Tuning a minibinder against a ferritin-like diiron protein

The target was a bacterial ferritin-like diiron domain-containing protein.

Target sequence: MHSVTLDHDTAAKRNDNMTRYTFDKQAVLAVLNRILEAELTGVVKYTHFSFMIFGLNRLPLVTWFREQANESLLHAHEVGEMITNIGESPSFALDSLKVGAESQDTMEILRASLAHEEHALSLYRELVDLVKDKSIMLEEFARKMIATEEMHCGEVDKMIRQPGL

Starting binder sequence: GKDFFEVLIDLYEKHLDENPDLTDEEKRFLLDDLYDQYSKLISHFPEMAPRREYYEDRLREAFENNGFDFDEFLKEQ

Here is the predicted structure of the unmutated complex.
């Protein structure tokens, strides 16, 4: 008599459990996947930039770009952990990836690097706005990443600043 | 469209194809680097597992097209 009714009631209870988060889960998931895409894009872009460096500054810049690619991979893992912690699965699509200009101009490469870091930074700031006072885990994660990305922007900016004479 | 690792493999293959004058040591360094990134990705993202055989077929092709035995490489890892 009640089996069909109980099945419907059980489904409704599962939906209530999925709304226990105090943040907008769909908005947060969307931003986390955009961040994941940005970090995975960073692996590809920094690897590509390391192939494109020529001239007297090659060795230290190649080393730096390879370190950035490795760090982006670690950040991608951390973002993936955040996504699974809220009960979702990470996306590995790179729908917005553009293989950049084939420039070997070091300054163009550094400016593209800065633009990439600033884009990632803006996404982490968006995440803070969505989760502030609503999730300690996500807020602490986002604030840690903002500090890291601000340091990266500063480092690239120092490389771009030509002291002139 | 392509997933992240397909894009990454394509990047390395394109670079190797466009630079045929690389030495065997330079080619091997690039392929070691590609595998290292794969190894970290597959260990960190279980969601990649359904495509593991496909990715490893692509890696084998990249190594062997550049003159390296992928099975011998794996024994060294």
């Amino acid at each position: 008599m009640h089996s069909v009714t109980l099945d419907h009631d059980t489904a409704a209870k599962r939906n209530d459990n999925m709304t226990r988060y105090t943040f907008d889960k769909q908005a947060v998931l969307a931003v986390l996947n955009r961040i994941l895409e940005a970090e995975l894009t960073g692996v590809v872009k920094y690897t590509h930039f390391s192939f494109m460096i020529f001239g007297l500054n090659r060795l230290p810049l190649v080393t730096w770009f390879r370190e950035q690619a490795n760090e982006s991979l670690l950040h991608a893992h951390e973002v993936g952990e955040m996504i699974t912690n809220i009960g979702e699965s990470p996306s590995f699509a790179l729908d917005s990836l553009k293989v950049g200009a084939e420039s070997q101009d070091t300054m163009e490469i550094l400016r593209a690097s800065l633009a990439h870091e600033e884009h990632a930074l803006s996404l982490y700031r968006e995440l803070v706005d969505l989760v502030k006072d609503k999730s300690i885990m996500l807020e602490e994660f986002a604030r840690k990443m903002i500090a890291t990305e601000e340091m990266h922007c500063g480092e690239v900016d120092k490389m771009i600043r030509q002291p002139g004479l | 469209g392509k997933d992240f690792f397909e894009v990454l493999i394509d990047l390395y293959e394109k670079h190797l194809d466009e630079n045929p004058d690389l030495t065997d040591e330079e080619k091997r360094f690039l392929l070691d680097d590609l595998y290292d990134q794969y190894s970290k990705l597959i260990s960190h993202f279980p969601e990649m597992a359904p495509r593991r055989e496909y990715y490893e077929d692509r890696l084998r092709e990249a190594f062997e097209n550049n003159g390296f035995d992928f099975d011998e490489f794996l024994k060294e890892q």

All structures and binding effects described here were computed, and none was measured.

The first mutant changed the binder's Q to M at position 37, in helix 2, and was likely on par with the starting design, which remained the current lead. Q37 had only grazed target V43, T47 and L73. Methionine settled against V43, but binder L11 lost target T47, perhaps offsetting that gain.

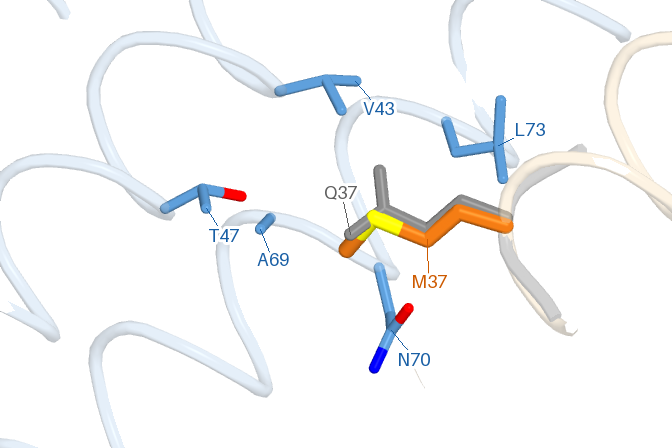
Q to M at position 37 near target V43, T47 and L73, with the old side chain gray, the new one orange and target residues blue. Here and below, any dashes link polar atoms that lie close in one sampled model; some don't hold up in repeat predictions, and the text doesn't count them.

Changing F to E at position 4 and L to Y at position 11, both in helix 1, was predicted to leave the binder far less able to bind. F4 had rested on target L40, V43, V44 and L94, and L11 on target T47, H48 and F51. The mutant had no reliable docked position. A charge in a greasy patch or a bulkier ring could each have been responsible.

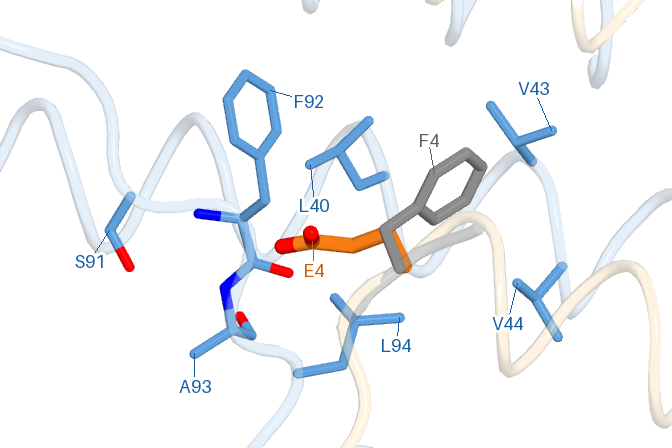
F to E at position 4 near target L40, V43, V44 and L94, overlaid on the earlier pose.

With E to Y at loop position 47, binding would probably have been about the same. E47 had lain against target P90 and F92, whereas tyrosine made no lasting contact. The binder seemed not to depend on this contact, and the current lead stayed.

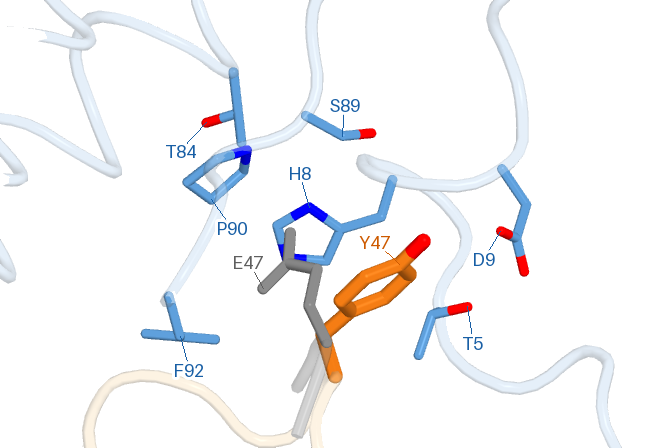
E to Y at position 47 near target P90 and F92.

H to E at position 15, in helix 1, with Q to L at position 37 made the modelled binder stick far less tightly. H15 had leaned on target F51, and the mutant could not be placed with confidence. Carboxylates are poor partners for aromatic faces, although the leucine could not be cleared of blame.

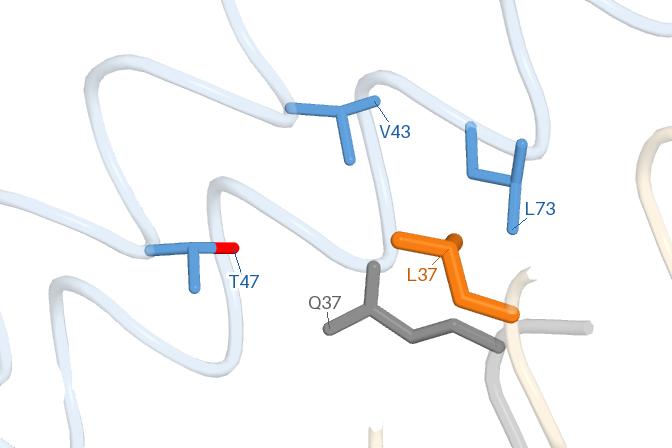
Q to L at position 37 near target V43, T47 and L73.

The mutant with Y to L at position 12 and K to R at position 14, both in helix 1, was likely much looser than the current lead. No dependable pose emerged. Y12 had covered target T47 and F51 while K14 had no steady partner, making the lost ring the more plausible cause.

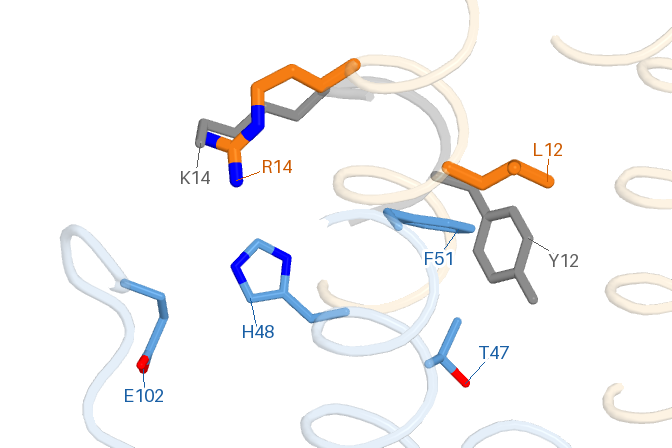
Y to L at position 12 and K to R at position 14 near target T47, H48 and F51.

E to D at position 47 with M to H at neighboring loop position 48 was expected to leave the binder much less able to bind, and its placement became uncertain. E47's contacts with target P90 and F92 had seemed dispensable, and M48 had no stable ones, so the contacts did not explain this result.

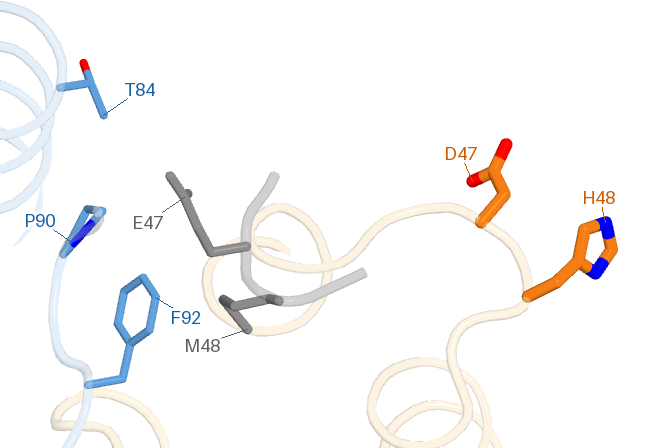
E to D at position 47 and M to H at position 48 near target P90 and F92, overlaid on the earlier pose.

With K to D at position 14 and F to Y at loop position 45, binding would probably have been compromised. Neither residue at position 14 held onto the target. F45 had nestled against target A76, H77 and F92; tyrosine hydrogen-bonded to the A76 backbone and touched P90 and F92. Meanwhile, binder H44 lost its hydrogen bond to target H77, and binder K40 left target L73. The new bond may not have repaid these losses.

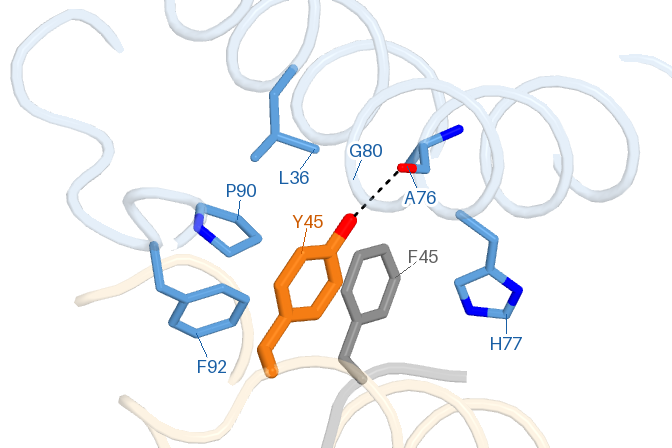
F to Y at position 45 near target A76, H77, P90 and F92.

D to G at loop position 3 with Y to Q at position 12 made the binder stick far less tightly in the prediction, with no convincing pose. D3 had only brushed target F92. Suspicion again fell on removing the ring from target T47 and F51, though glycine might also have loosened the start of helix 1.

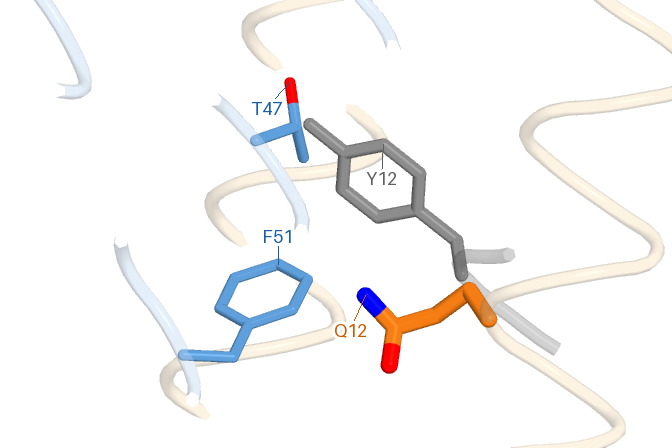
Y to Q at position 12 near target T47 and F51.

The mutant with H to F at position 15 and Q to F at position 37 was likely tighter, and became the current lead. F15 kept target F51 and added F54, while F37 spread across target V43, A69, N70 and L73. Both rings plausibly buried more surface, but their contributions were not separated.

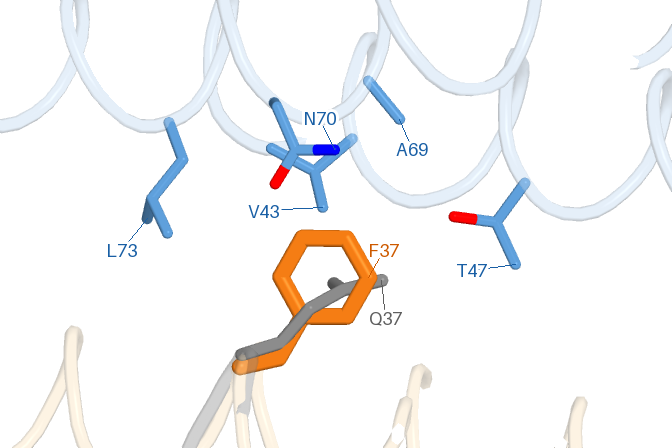
Q to F at position 37 near target V43, A69, N70 and L73.

V to I at position 7, in helix 1, with E to M at position 47 was predicted to leave the binder better able to bind, and both were carried forward. In the current lead, V7 had touched target V44; the longer isoleucine also reached L94 and L97. M47 merely retained target P90 and F92, suggesting that the benefit came from filling hydrophobic space at position 7.

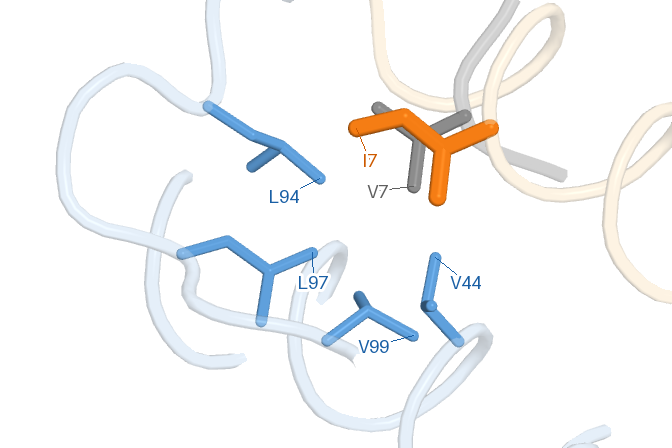
V to I at position 7 near target V44, L94 and L97.

With L to D at position 30, in helix 2, and F to H at position 37, binding would probably have suffered. D30 traded contact with target F51 for a salt bridge to target R66. H37 kept only L73 from the target patch that phenylalanine had covered. The charge pair apparently could not compensate for the lost packing.

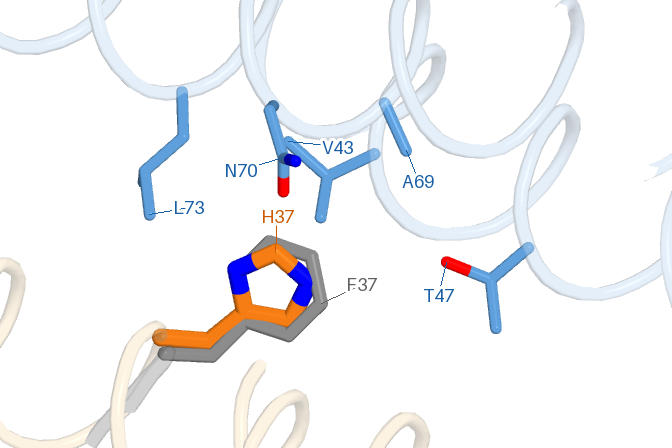
F to H at position 37 near target V43, A69, N70 and L73.

H to W at position 44, in helix 2, with M to F at position 48 made the modelled binder stick more tightly, and this mutant became the current lead. H44 had touched target H77, whereas the broad indole also covered L73 and L74. F48 lay against target F92, as M48 had by then. The wider coverage seemed to outweigh a few lost contacts near the binder's N terminus.

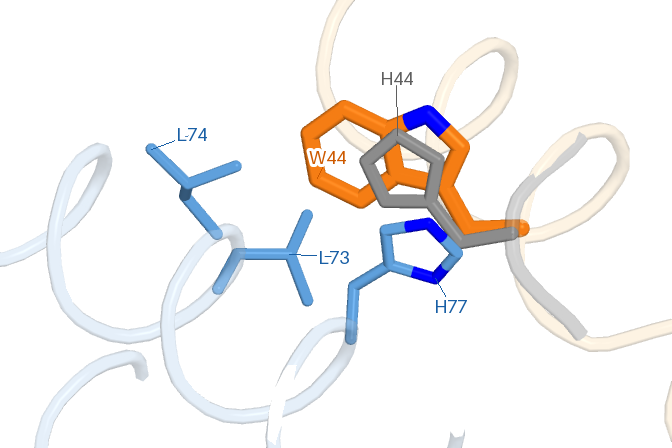
H to W at position 44 near target L73, L74 and H77.

The mutant with L to F at position 8, in helix 1, and L to V at position 11 was likely far looser than the current lead. F8 added target V44 to V43 and T47, but the shorter V11 lost T47. Binder F37 also slipped off target A69 and N70, hinting that the resized side chains had shifted the helices' fit.

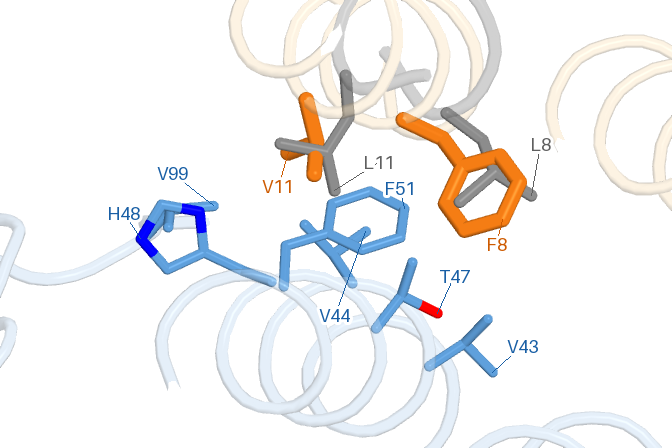
L to F at position 8 and L to V at position 11 near target V43, V44, T47, H48 and F51.

M to E at position 47, a reversion, was expected to leave the binder better able to bind, and it was kept. Both residues touched target F92, while binder L11 moved from target F51 to V44. These contacts offered no clear explanation, but the result supported the idea that I7 had driven the earlier gain.

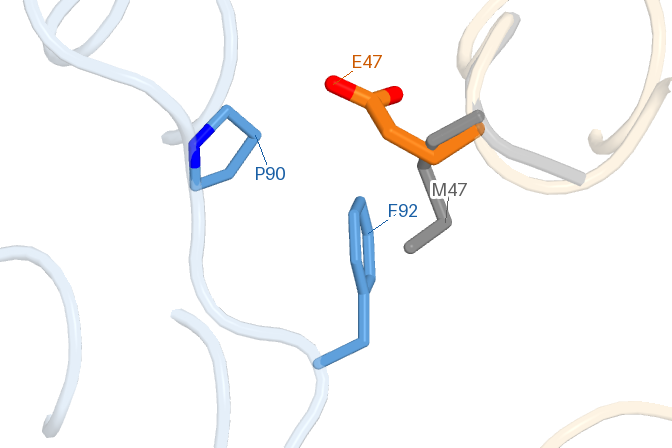
M to E at position 47 near target P90 and F92.

With W to V at position 44, binding would probably have weakened. Valine kept target H77 but lost L73 and L74, presumably because it was too short to span them.

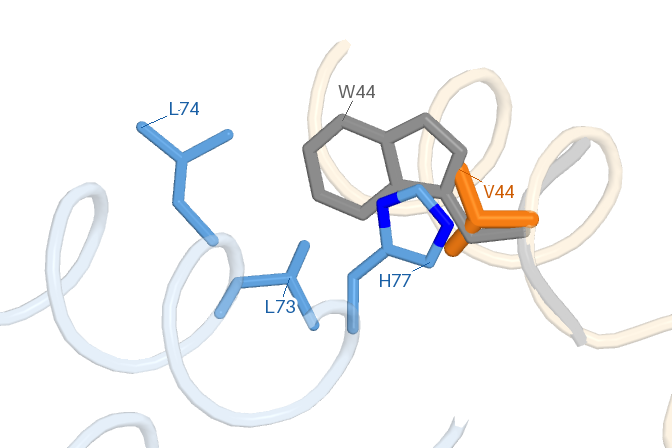
W to V at position 44 near target L73, L74 and H77.

W to L at position 44 also made the predicted binder stick less tightly. Leucine touched target H77 and formed a backbone hydrogen bond to it, yet it too missed L73 and L74. Hydrophobicity alone seemed insufficient without tryptophan's breadth.

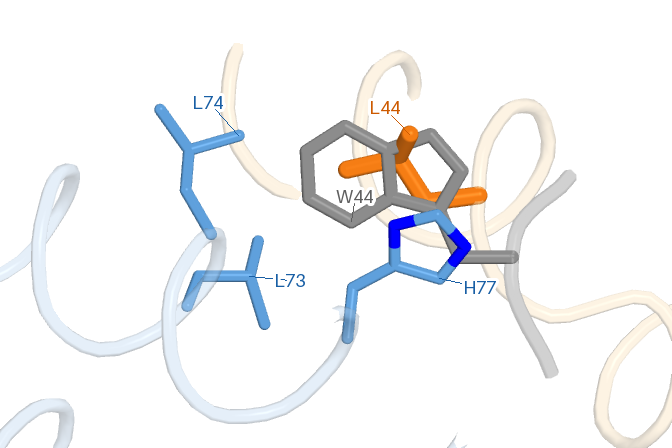
W to L at position 44 near target L73, L74 and H77.

The best design was therefore the one with E47 restored. It carried the substitutions V to I at position 7, H to F at 15, Q to F at 37, H to W at 44 and M to F at 48. It had a confidently modelled interface and was predicted to bind far better than the start.

Final binder sequence: GKDFFEILIDLYEKFLDENPDLTDEEKRFLLDDLYDFYSKLISWFPEFAPRREYYEDRLREAFENNGFDFDEFLKEQ

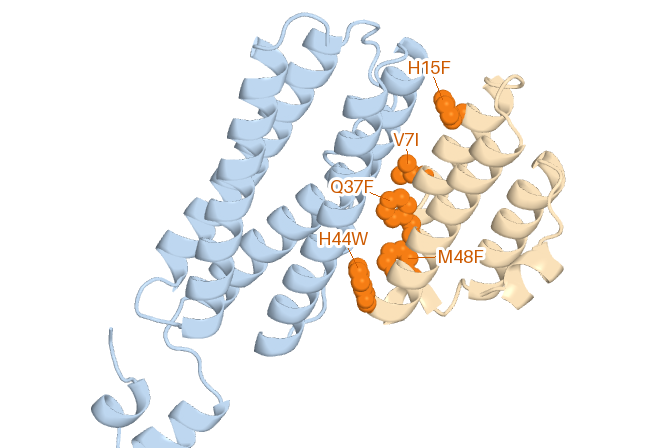
The final complex, with the target pale blue, the binder pale orange and the changed side chains as orange spheres.

The predictions favored a largely hydrophobic binder face. In helix 1, they favored F4 and I7 around target V44, leucines at positions 8 and 11 near target T47, and the rings of Y12 and F15 over target F51, with F15 extending to F54. In helix 2, they favored L30 on target F51, F37 across target V43, A69, N70 and L73, and W44 over target L73, L74 and H77. Binder D33 retained a salt bridge to target R66, and loop residues F45 and F48 met target F92. Position 47 did better with glutamate than methionine.

The clearest substitution to avoid was a smaller aliphatic residue at position 44. Mutants that placed acids at positions 4, 15 or 30, removed the ring at 12, or resized 11 were also disfavored, though each carried a second substitution. A new hydrogen bond or salt bridge did not rescue predicted binding when it came with lost packing.